# Fitting a minibinder to a Gemella nuclease domain

A methionine lies on a helix of the target, among serines and positively charged side chains. The target is the Phage-Barnase-EndoU-ColicinE5/D-RelE like nuclease 3 domain-containing protein from Gemella, and the binder is a 71-residue design with two helices.

Target sequence: MGEIKVKINNKIKQQLDINIDVDEVIISRGLETHMKKSRHKHAIKYISYIENIIETPDYVGINPREKGVSLECIKLFEDNILLAIKLDMKNNYFYTASMYDITDAKLKSMIRSGRIKKYNN

Starting binder: VSPEEEDRIFDAVDEKHEAEEERLDAKWERALRRGDREALREVRREYRRFKRREDRELERELERAERRLRQ

Modelled complex:
């Protein structure tokens, strides 16, 4: 019944110029249920890869449309997987808010707009 | 195109194809309930074909938006 905690990759924080002294990402128990309800069902098989996505993403960015800090970590598997990580400002931790697949056209557009950039290392 | 306009275009294309995605989700759920691995693979292939079609439309919409910004 416990939630899984993963330490955020500090290189991601450095690349995105995130100056917040919070290191933990909680993989929330509600993530899978949220994915089933919001048509993210085809990404469910990637839940076991969340730690890998956080540690070694292919692209990273900040969602400019969200209030607060909302990270986007993208890993290219057979599908392009976006893991949305938000800061809970009240309780001072990051949590996995959502995960879903994105198409090649969406990925290309997000790179072109500068919303995400290739992660180095 | 700005990230704001980008998201609006993403949302519009997604909404336009919502019914087909829901149909595929229903096929997925039925195959999952049956434990039918071959059916799951087939729905997965259908889903990928559907997403490629949606993607082509999305690219056209993004290109149209870029042209409007220039003129």
């Amino acid at each position: 019944m416990g939630e899984i905690k993963v330490k955020i990759n500090n290189k991601i924080k450095q690349q995105l110029d995130i100056n917040i002294d919070v290191d933990e990402v909680i993989i929330s128990r509600g993530l899978e249920t949220h994915m089933k309800k919001s048509r993210h069902k085809h990404a469910i098989k990637y839940i076991s890869y969340i730690e890998n996505i956080i540690e070694t993403p292919d692209y990273v960015g900040i969602n400019p449309r969200e209030k607060g800090v909302s990270l986007e970590c993208i890993k290219l598997f057979e599908d392009n997987i976006l893991l949305a990580i938000k800061l809970d400002m009240k309780n001072n931790y990051f949590y996995t808010a959502s995960m879903y697949d994105i198409t090649d056209a969406k990925l290309k557009s997000m790179i072109r707009s500068g919303r995400i950039k290739k992660y180095n290392n | 195109v700005s990230p704001e306009e980008e998201d609006r275009i993403f949302d519009a294309v997604d909404e336009k194809h919502e019914a087909e995605e829901e149909r595929l989700d229903a096929k997925w759920e039925r195959a999952l309930r049956r434990g039918d691995r071959e059916a799951l693979r087939e729905v997965r292939r259908e889903y990928r074909r559907f997403k490629r079609r949606e993607d082509r439309e999305l690219e056209r919409e993004l290109e149209r938006a870029e042209r409007r910004l220039r003129q």

All structures and binding outcomes here are computer predictions, not measurements. Each step makes substitutions in the current lead, the best binder so far, and is judged against it.

## Step 1: F10D/R48T

Binder Phe10, on helix 1, rests against the target's Lys106, Ser109 and Met110, while Arg48, on helix 2, touches target Glu78. What follows if they become aspartate and threonine?

Prediction: The pair scores far below the starting design, and the binder cannot be placed reliably. Losing a nonpolar ring beside Met110 is a plausible cause, though either substitution could contribute.

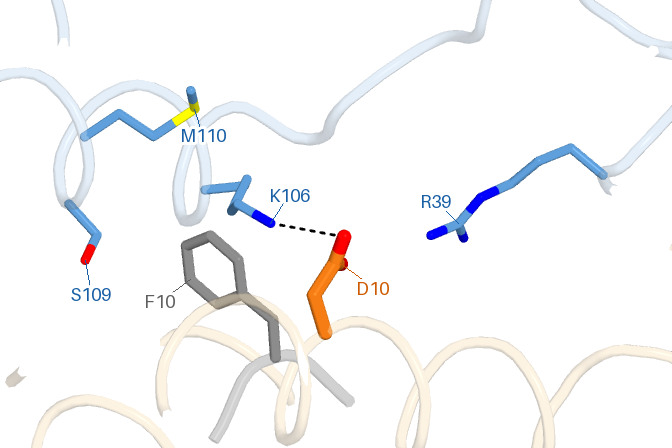
F10D near target Lys106, Ser109 and Met110, with the old side chain gray, the new one orange and target residues blue. In every panel, a dashed line is a polar contact in that particular model; a bond that most other predictions lack is treated as absent in the text.

## Step 2: F10Y

Tyrosine keeps the ring that Phe10 lays against target Met110 and adds a hydroxyl. How does that affect binding?

Prediction: Binding is predicted to be much weaker, with no dependable binding geometry. The site may lack room or a hydrogen-bond partner for the hydroxyl.

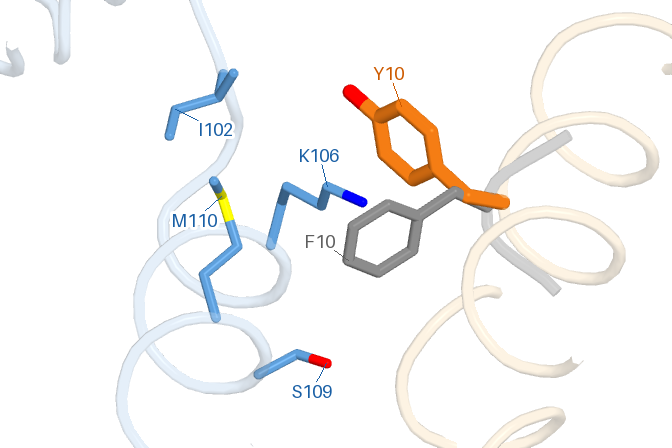
F10Y with target Ile102, Lys106, Ser109 and Met110.

## Step 3: E6W

Glu6, on binder helix 1, hydrogen-bonds to the target's Ser109, Ser113 and Met110 backbone, and pairs with its Arg115. What does tryptophan do here?

Prediction: It is computed to be highly unfavorable, leaving the binder's position uncertain. A bulky, neutral ring probably cannot reproduce the carboxylate's hydrogen bonds.

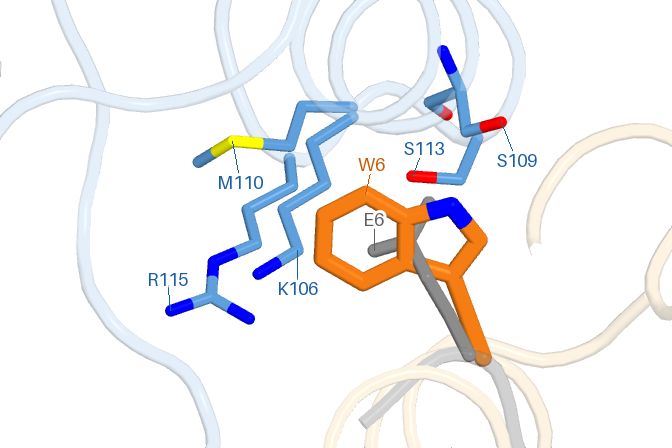
E6W with target Ser109, Met110, Ser113 and Arg115.

## Step 4: E21K

Binder Glu21, farther along helix 1, lies against target Arg39. What is the effect of reversing its charge?

Prediction: The variant is predicted to bind more tightly and becomes the current lead. Lys21 forms a salt bridge with target Asp101, an acid that likely suits lysine better than glutamate. Binder Lys51 also pairs with target Asp79, while Trp28 leaves target His42.

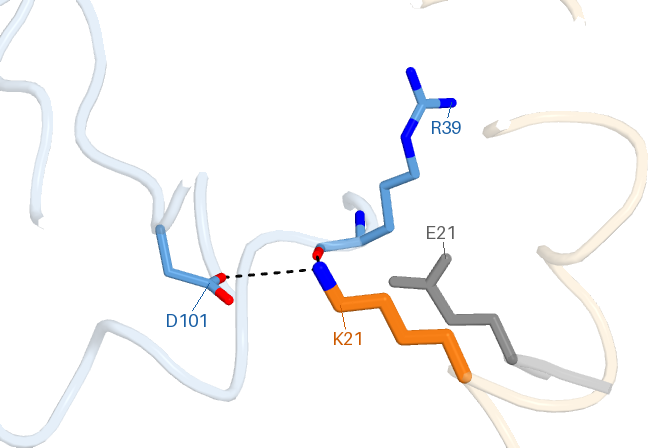
E21K with target Arg39 and Asp101.

## Step 5: E6Y/Y47M

Binder Glu6 hydrogen-bonds to the target's serines, and Tyr47, on helix 2, leans on target His42. How do tyrosine at 6 and methionine at 47 fare?

Prediction: They score far below the current lead, and no reliable complex emerges. This echoes the earlier ring at position 6, but Met47 may share the responsibility.

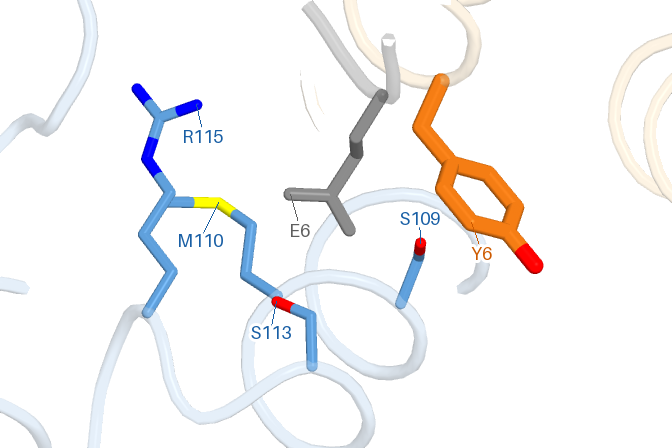
E6Y with target Ser109, Met110, Ser113 and Arg115.

## Step 6: R34S/A65M

Neither Arg34, on binder helix 1, nor Ala65, on helix 2, touches the target consistently. What happens with serine and methionine in their places?

Prediction: The pair is computed to be unfavorable. Both new residues also lack lasting contacts. Binder Tyr47 gains a hydrogen bond to target Asp101 and Arg44 loses a salt bridge to target Glu78, but the contacts offer no clear explanation.

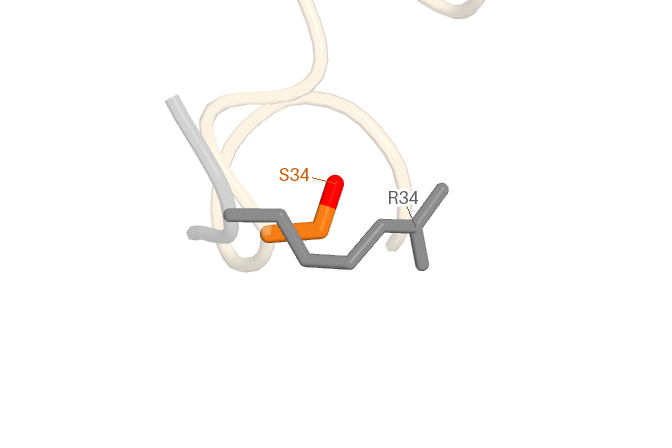
R34S, with no target residue near enough to draw.

## Step 7: K21W/D55H

Binder Lys21 pairs with target Asp101. Asp55, on helix 2, hydrogen-bonds to target Thr103 and the backbone of Asp104 and Ala105. What if they become tryptophan and histidine?

Prediction: Much weaker binding is expected, and the binder's placement is unresolved. Asp55 appears to cap the start of a target helix, where backbone NH groups welcome a negative charge. Losing that cap, the Lys21 bridge or both could be responsible.

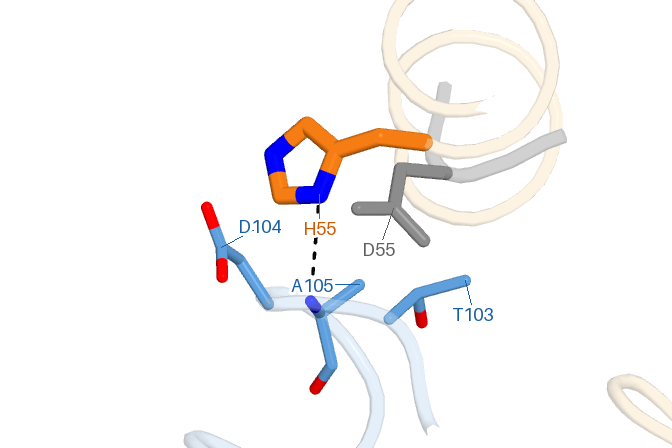
D55H with target Thr103, Asp104 and Ala105.

## Step 8: K21R/E29H

Binder Lys21 bridges to target Asp101, and Glu29, on helix 1, only grazes target Lys41. How do arginine at 21 and histidine at 29 compare?

Prediction: They score below the current lead. Arg21 keeps the bridge, while His29 makes no lasting contact. Removing an acid near Lys41 may be the cost, though the substitutions are not separated.

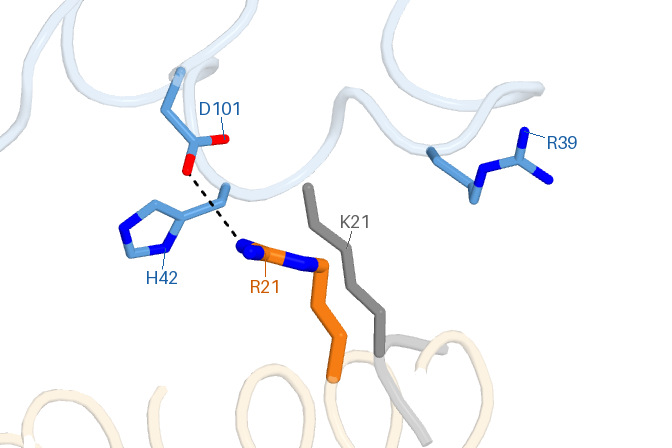
K21R with target Arg39, His42 and Asp101.

## Step 9: D14E

Asp14, on binder helix 1, forms a salt bridge with target Lys106. What comes of lengthening it by one carbon?

Prediction: The variant is predicted to bind more weakly. Glu14 gives up Lys106 and merely brushes target Arg39. Binder Glu6 loses its packing against target Ser109 and Met110, and Asp55 approaches the like-charged target Asp104. Reach seems to matter as well as charge.

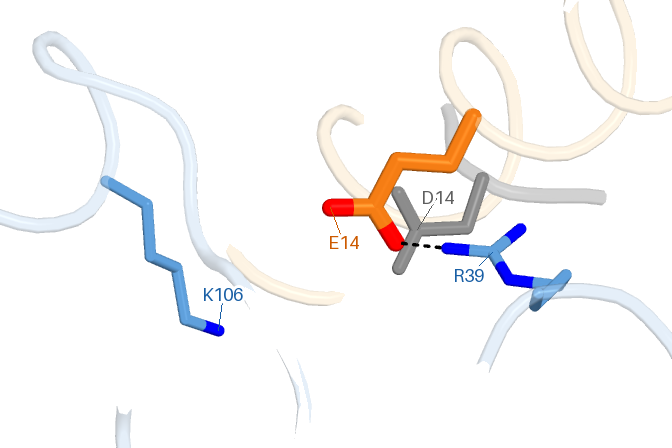
D14E with target Arg39 and Lys106.

## Step 10: Y47T/D55I

Binder Tyr47 contacts target His42, and Asp55 bonds to target Thr103 and the adjoining backbone. What do threonine at 47 and isoleucine at 55 bring?

Prediction: The combination is computed to be very unfavorable, with no trustworthy arrangement of the chains. Isoleucine's side chain cannot hydrogen-bond and threonine is much shorter than tyrosine, so either could be at fault.

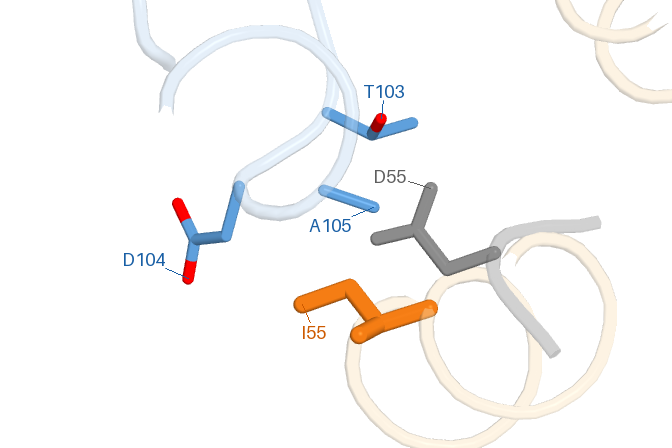
D55I with target Thr103, Asp104 and Ala105.

## Step 11: E6M/D14P

Binder Glu6 bonds to the target's serines, and Asp14 pairs with target Lys106. What results from methionine at 6 and proline at 14?

Prediction: The variant scores about level with the current lead, which is retained. Met6 just reaches target Ser109, and Pro14 has no regular partner. The binder shifts: Phe10 trades target Met110 for Ala105, while Lys21 and Asp25 engage target His42. These contacts may offset the losses, a surprise given proline's tendency to disrupt helices.

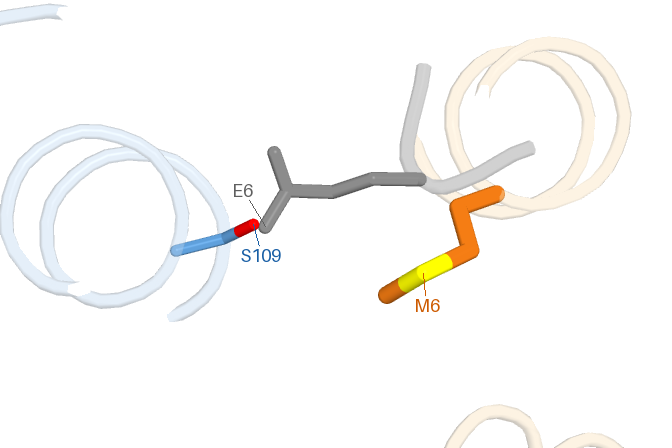
E6M near target Ser109, with the old binder laid onto the new pose.

## Step 12: E4Q/K21R

Glu4, early in binder helix 1, lightly touches target Arg65, and Lys21 pairs with target Asp101. Where do glutamine at 4 and arginine at 21 leave the design?

Prediction: Computed binding is essentially unchanged, so the current lead stays. Gln4 skims target Pro64, while Arg21 keeps the bridge and lies against target Arg39. Either basic residue seems workable at 21, which hints that His29 caused the decline in step 8.

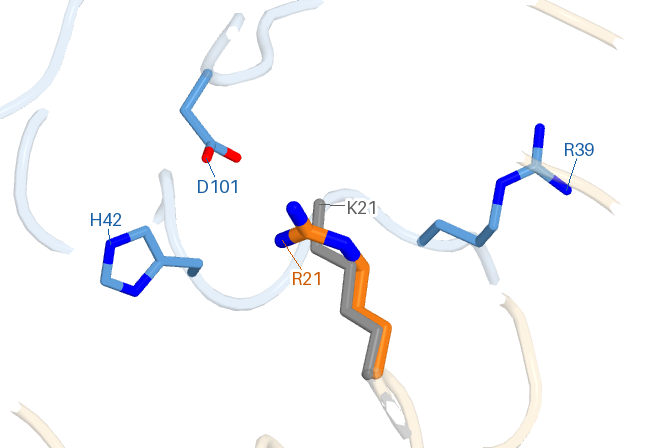
K21R beside target Arg39, His42 and Asp101.

## Step 13: E6D/E29Y

Binder Glu6 reaches target Ser109 and Ser113, while Glu29 sits at the edge of target Lys41. What about aspartate at 6 and tyrosine at 29?

Prediction: The pair scores far below the current lead, without a credible docking position. Aspartate may be too short for the serines, but Tyr29 could also contribute.

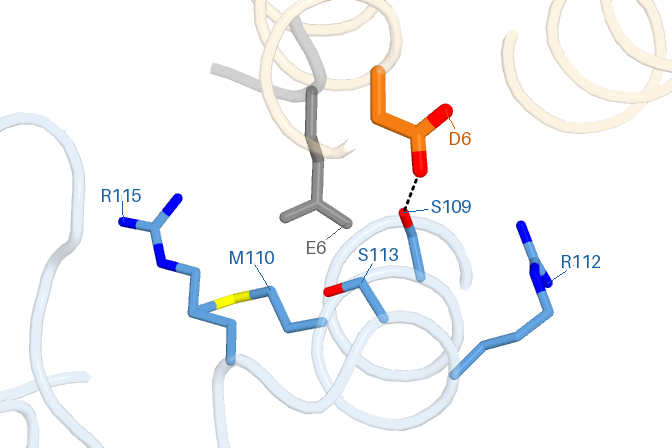
E6D with target Ser109, Met110, Ser113 and Arg115.

## Step 14: R44Y/D55T

Arg44, on binder helix 2, pairs with target Glu78 but lies near the like-charged target Lys45. Asp55 bonds around target Thr103. How do tyrosine at 44 and threonine at 55 perform?

Prediction: The design is predicted to bind far more weakly, and its placement is doubtful. Threonine's neutral hydroxyl may be a poor stand-in for a carboxylate, although Arg44's charge disappears too.

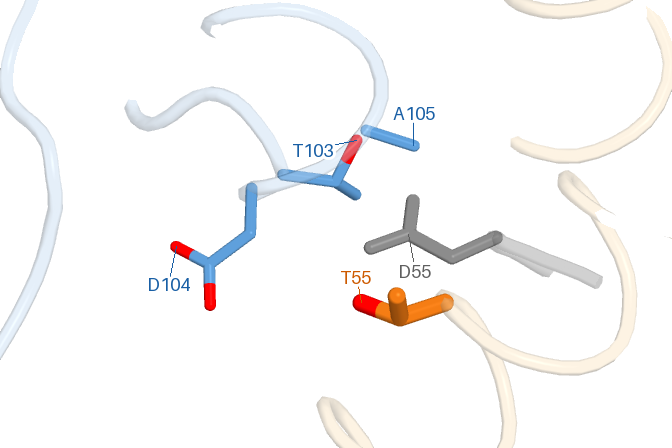
D55T with target Thr103, Asp104 and Ala105.

## Step 15: P3F/W28E

On binder helix 1, Pro3 rests on target Pro64, and Trp28 makes slight contact with target Lys45. What changes with phenylalanine at 3 and glutamate at 28?

Prediction: The pair scores far above the current lead and replaces it, keeping Lys21. Phe3 lies against target Pro64, Ser113 and Arg115, while Glu28 hydrogen-bonds to target His42 and pairs with Lys45. Broader packing and better charge matching may both help, apparently outweighing the loss of the binder's Lys21 and Arg44 bridges to target Asp101 and Glu78.

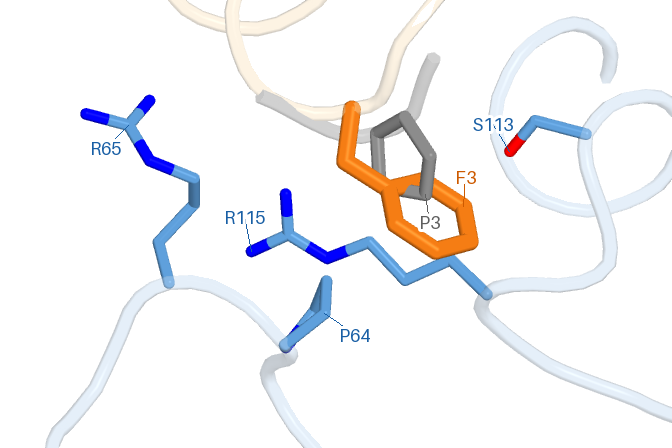
P3F with target Pro64, Arg65, Ser113 and Arg115.

## Step 16: Y47M/L58T

On binder helix 2, Tyr47 meets target His42, and Leu58 covers target Ala105 and Lys106. What is the effect of methionine at 47 and threonine at 58?

Prediction: Together they are computed to be strongly unfavorable. Met47 scarcely reaches His42, and Thr58 keeps only Ala105. Binder Lys21 regains target Asp101, but Glu6 loses contacts along the target's Met110 helix. Thinner packing may let the binder slip.

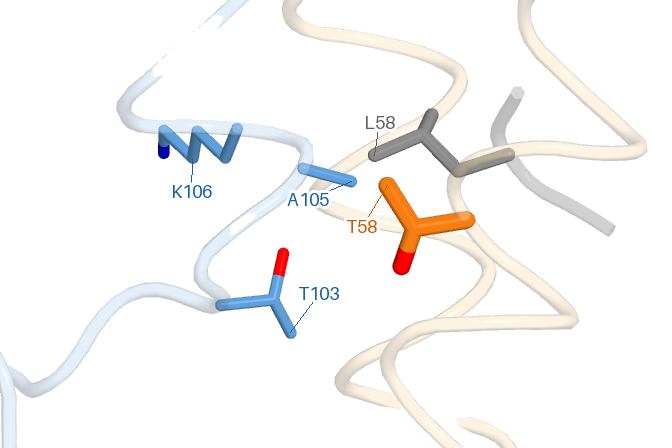
L58T with target Thr103, Ala105 and Lys106.

## Step 17: F10W

Binder Phe10 still sits against target Lys106, Ser109 and Met110. How does tryptophan's larger ring fare?

Prediction: Far weaker binding is predicted. Trp10 contacts target Tyr100, Ile102 and Lys106 but leaves Ser109 and Met110. Despite new salt bridges elsewhere, binder Glu6 loses its hydrogen bond to target Ser113 and its packing. The ring probably does not fit the original spot.

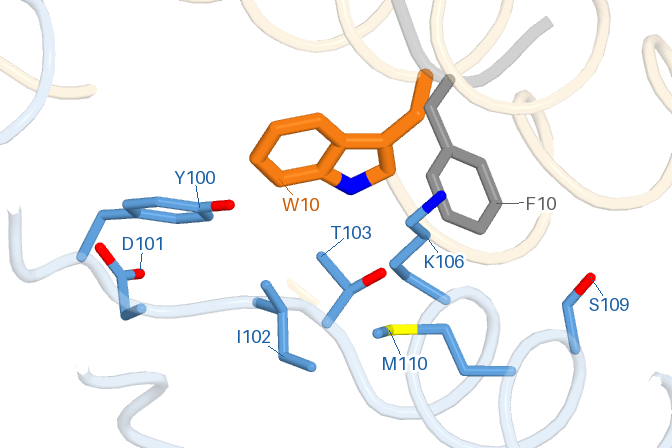
F10W with target Tyr100, Ile102, Lys106, Ser109 and Met110.

## Step 18: F3Y/F10V

Binder Phe3 covers target Pro64, Ser113 and Arg115, and Phe10 adjoins target Met110. What follows from tyrosine at 3 and valine at 10?

Prediction: The variant scores far below the current lead and cannot be positioned with certainty. Valine may underfill the space beside Met110, and the separate effect of Tyr3 is unknown.

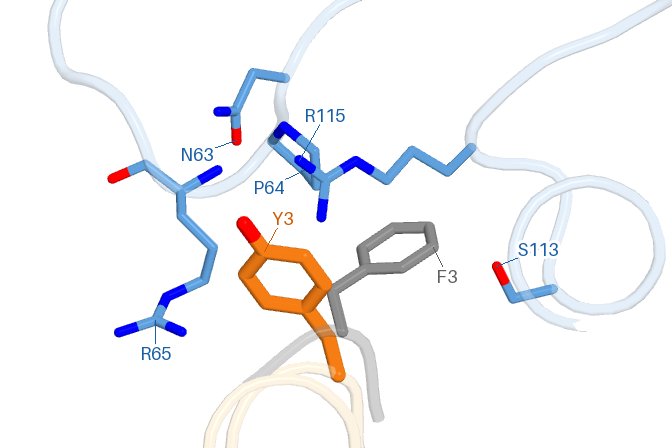
F3Y near target Pro64, Arg65, Ser113 and Arg115, with the variant laid onto the earlier design's pose.

## Step 19: F10Y/R44P

Binder Phe10 lies on target Lys106, Ser109 and Met110, while Arg44 now only brushes target Glu78. What do tyrosine at 10 and proline at 44 do?

Prediction: The pair is computed to be highly unfavorable. Tyr10 retains only Lys106, Pro44 has no consistent contact, and binder Glu6 again loses its bond to target Ser113. Step 2 suggests that tyrosine could suffice for the drop, though proline may also distort helix 2.

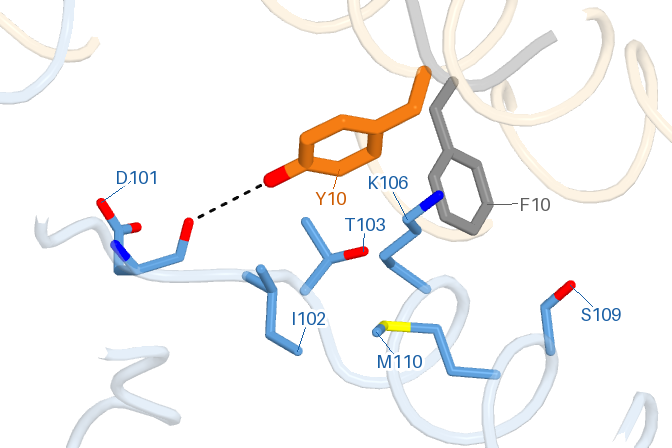
F10Y with target Ile102, Lys106, Ser109 and Met110.

## What this target wants

The best design comes from step 15 and carries P3F/E21K/W28E. It is predicted to bind much more tightly than the start, through a confidently modelled interface.

Final binder: VSFEEEDRIFDAVDEKHEAEKERLDAKEERALRRGDREALREVRREYRRFKRREDRELERELERAERRLRQ

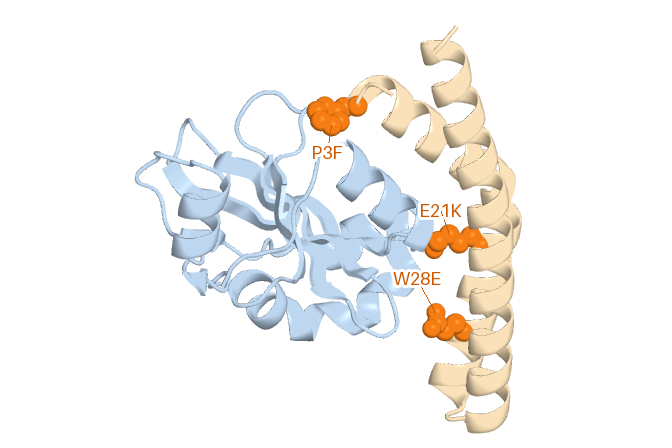
The final complex, with the target pale blue, the binder pale orange and side chains that differ from the start as orange spheres.

The predictions favor phenylalanine at binder position 10, against target Met110, and the short acid Asp14 opposite target Lys106. They also favor Glu6 bonded to the target's serines, although Met6 with Pro14 holds level in a shifted pose.

On binder helix 2, they support keeping Asp55 at the target backbone beside Thr103, Tyr47 on target His42 and Leu58 over target Ala105, though these are only ever changed in pairs.

The computed gains come from a basic residue at binder position 21, which ends up hydrogen-bonded to the target's Arg39 backbone, and jointly from a ring at 3 over target Pro64 and an acid at 28 facing target His42 and Lys45.

The predictions argue against tyrosine or tryptophan at binder position 10, large rings at 6 and a longer acid at 14. Even a substitution that preserves charge or aromatic character can be unfavorable when the side chain's size changes.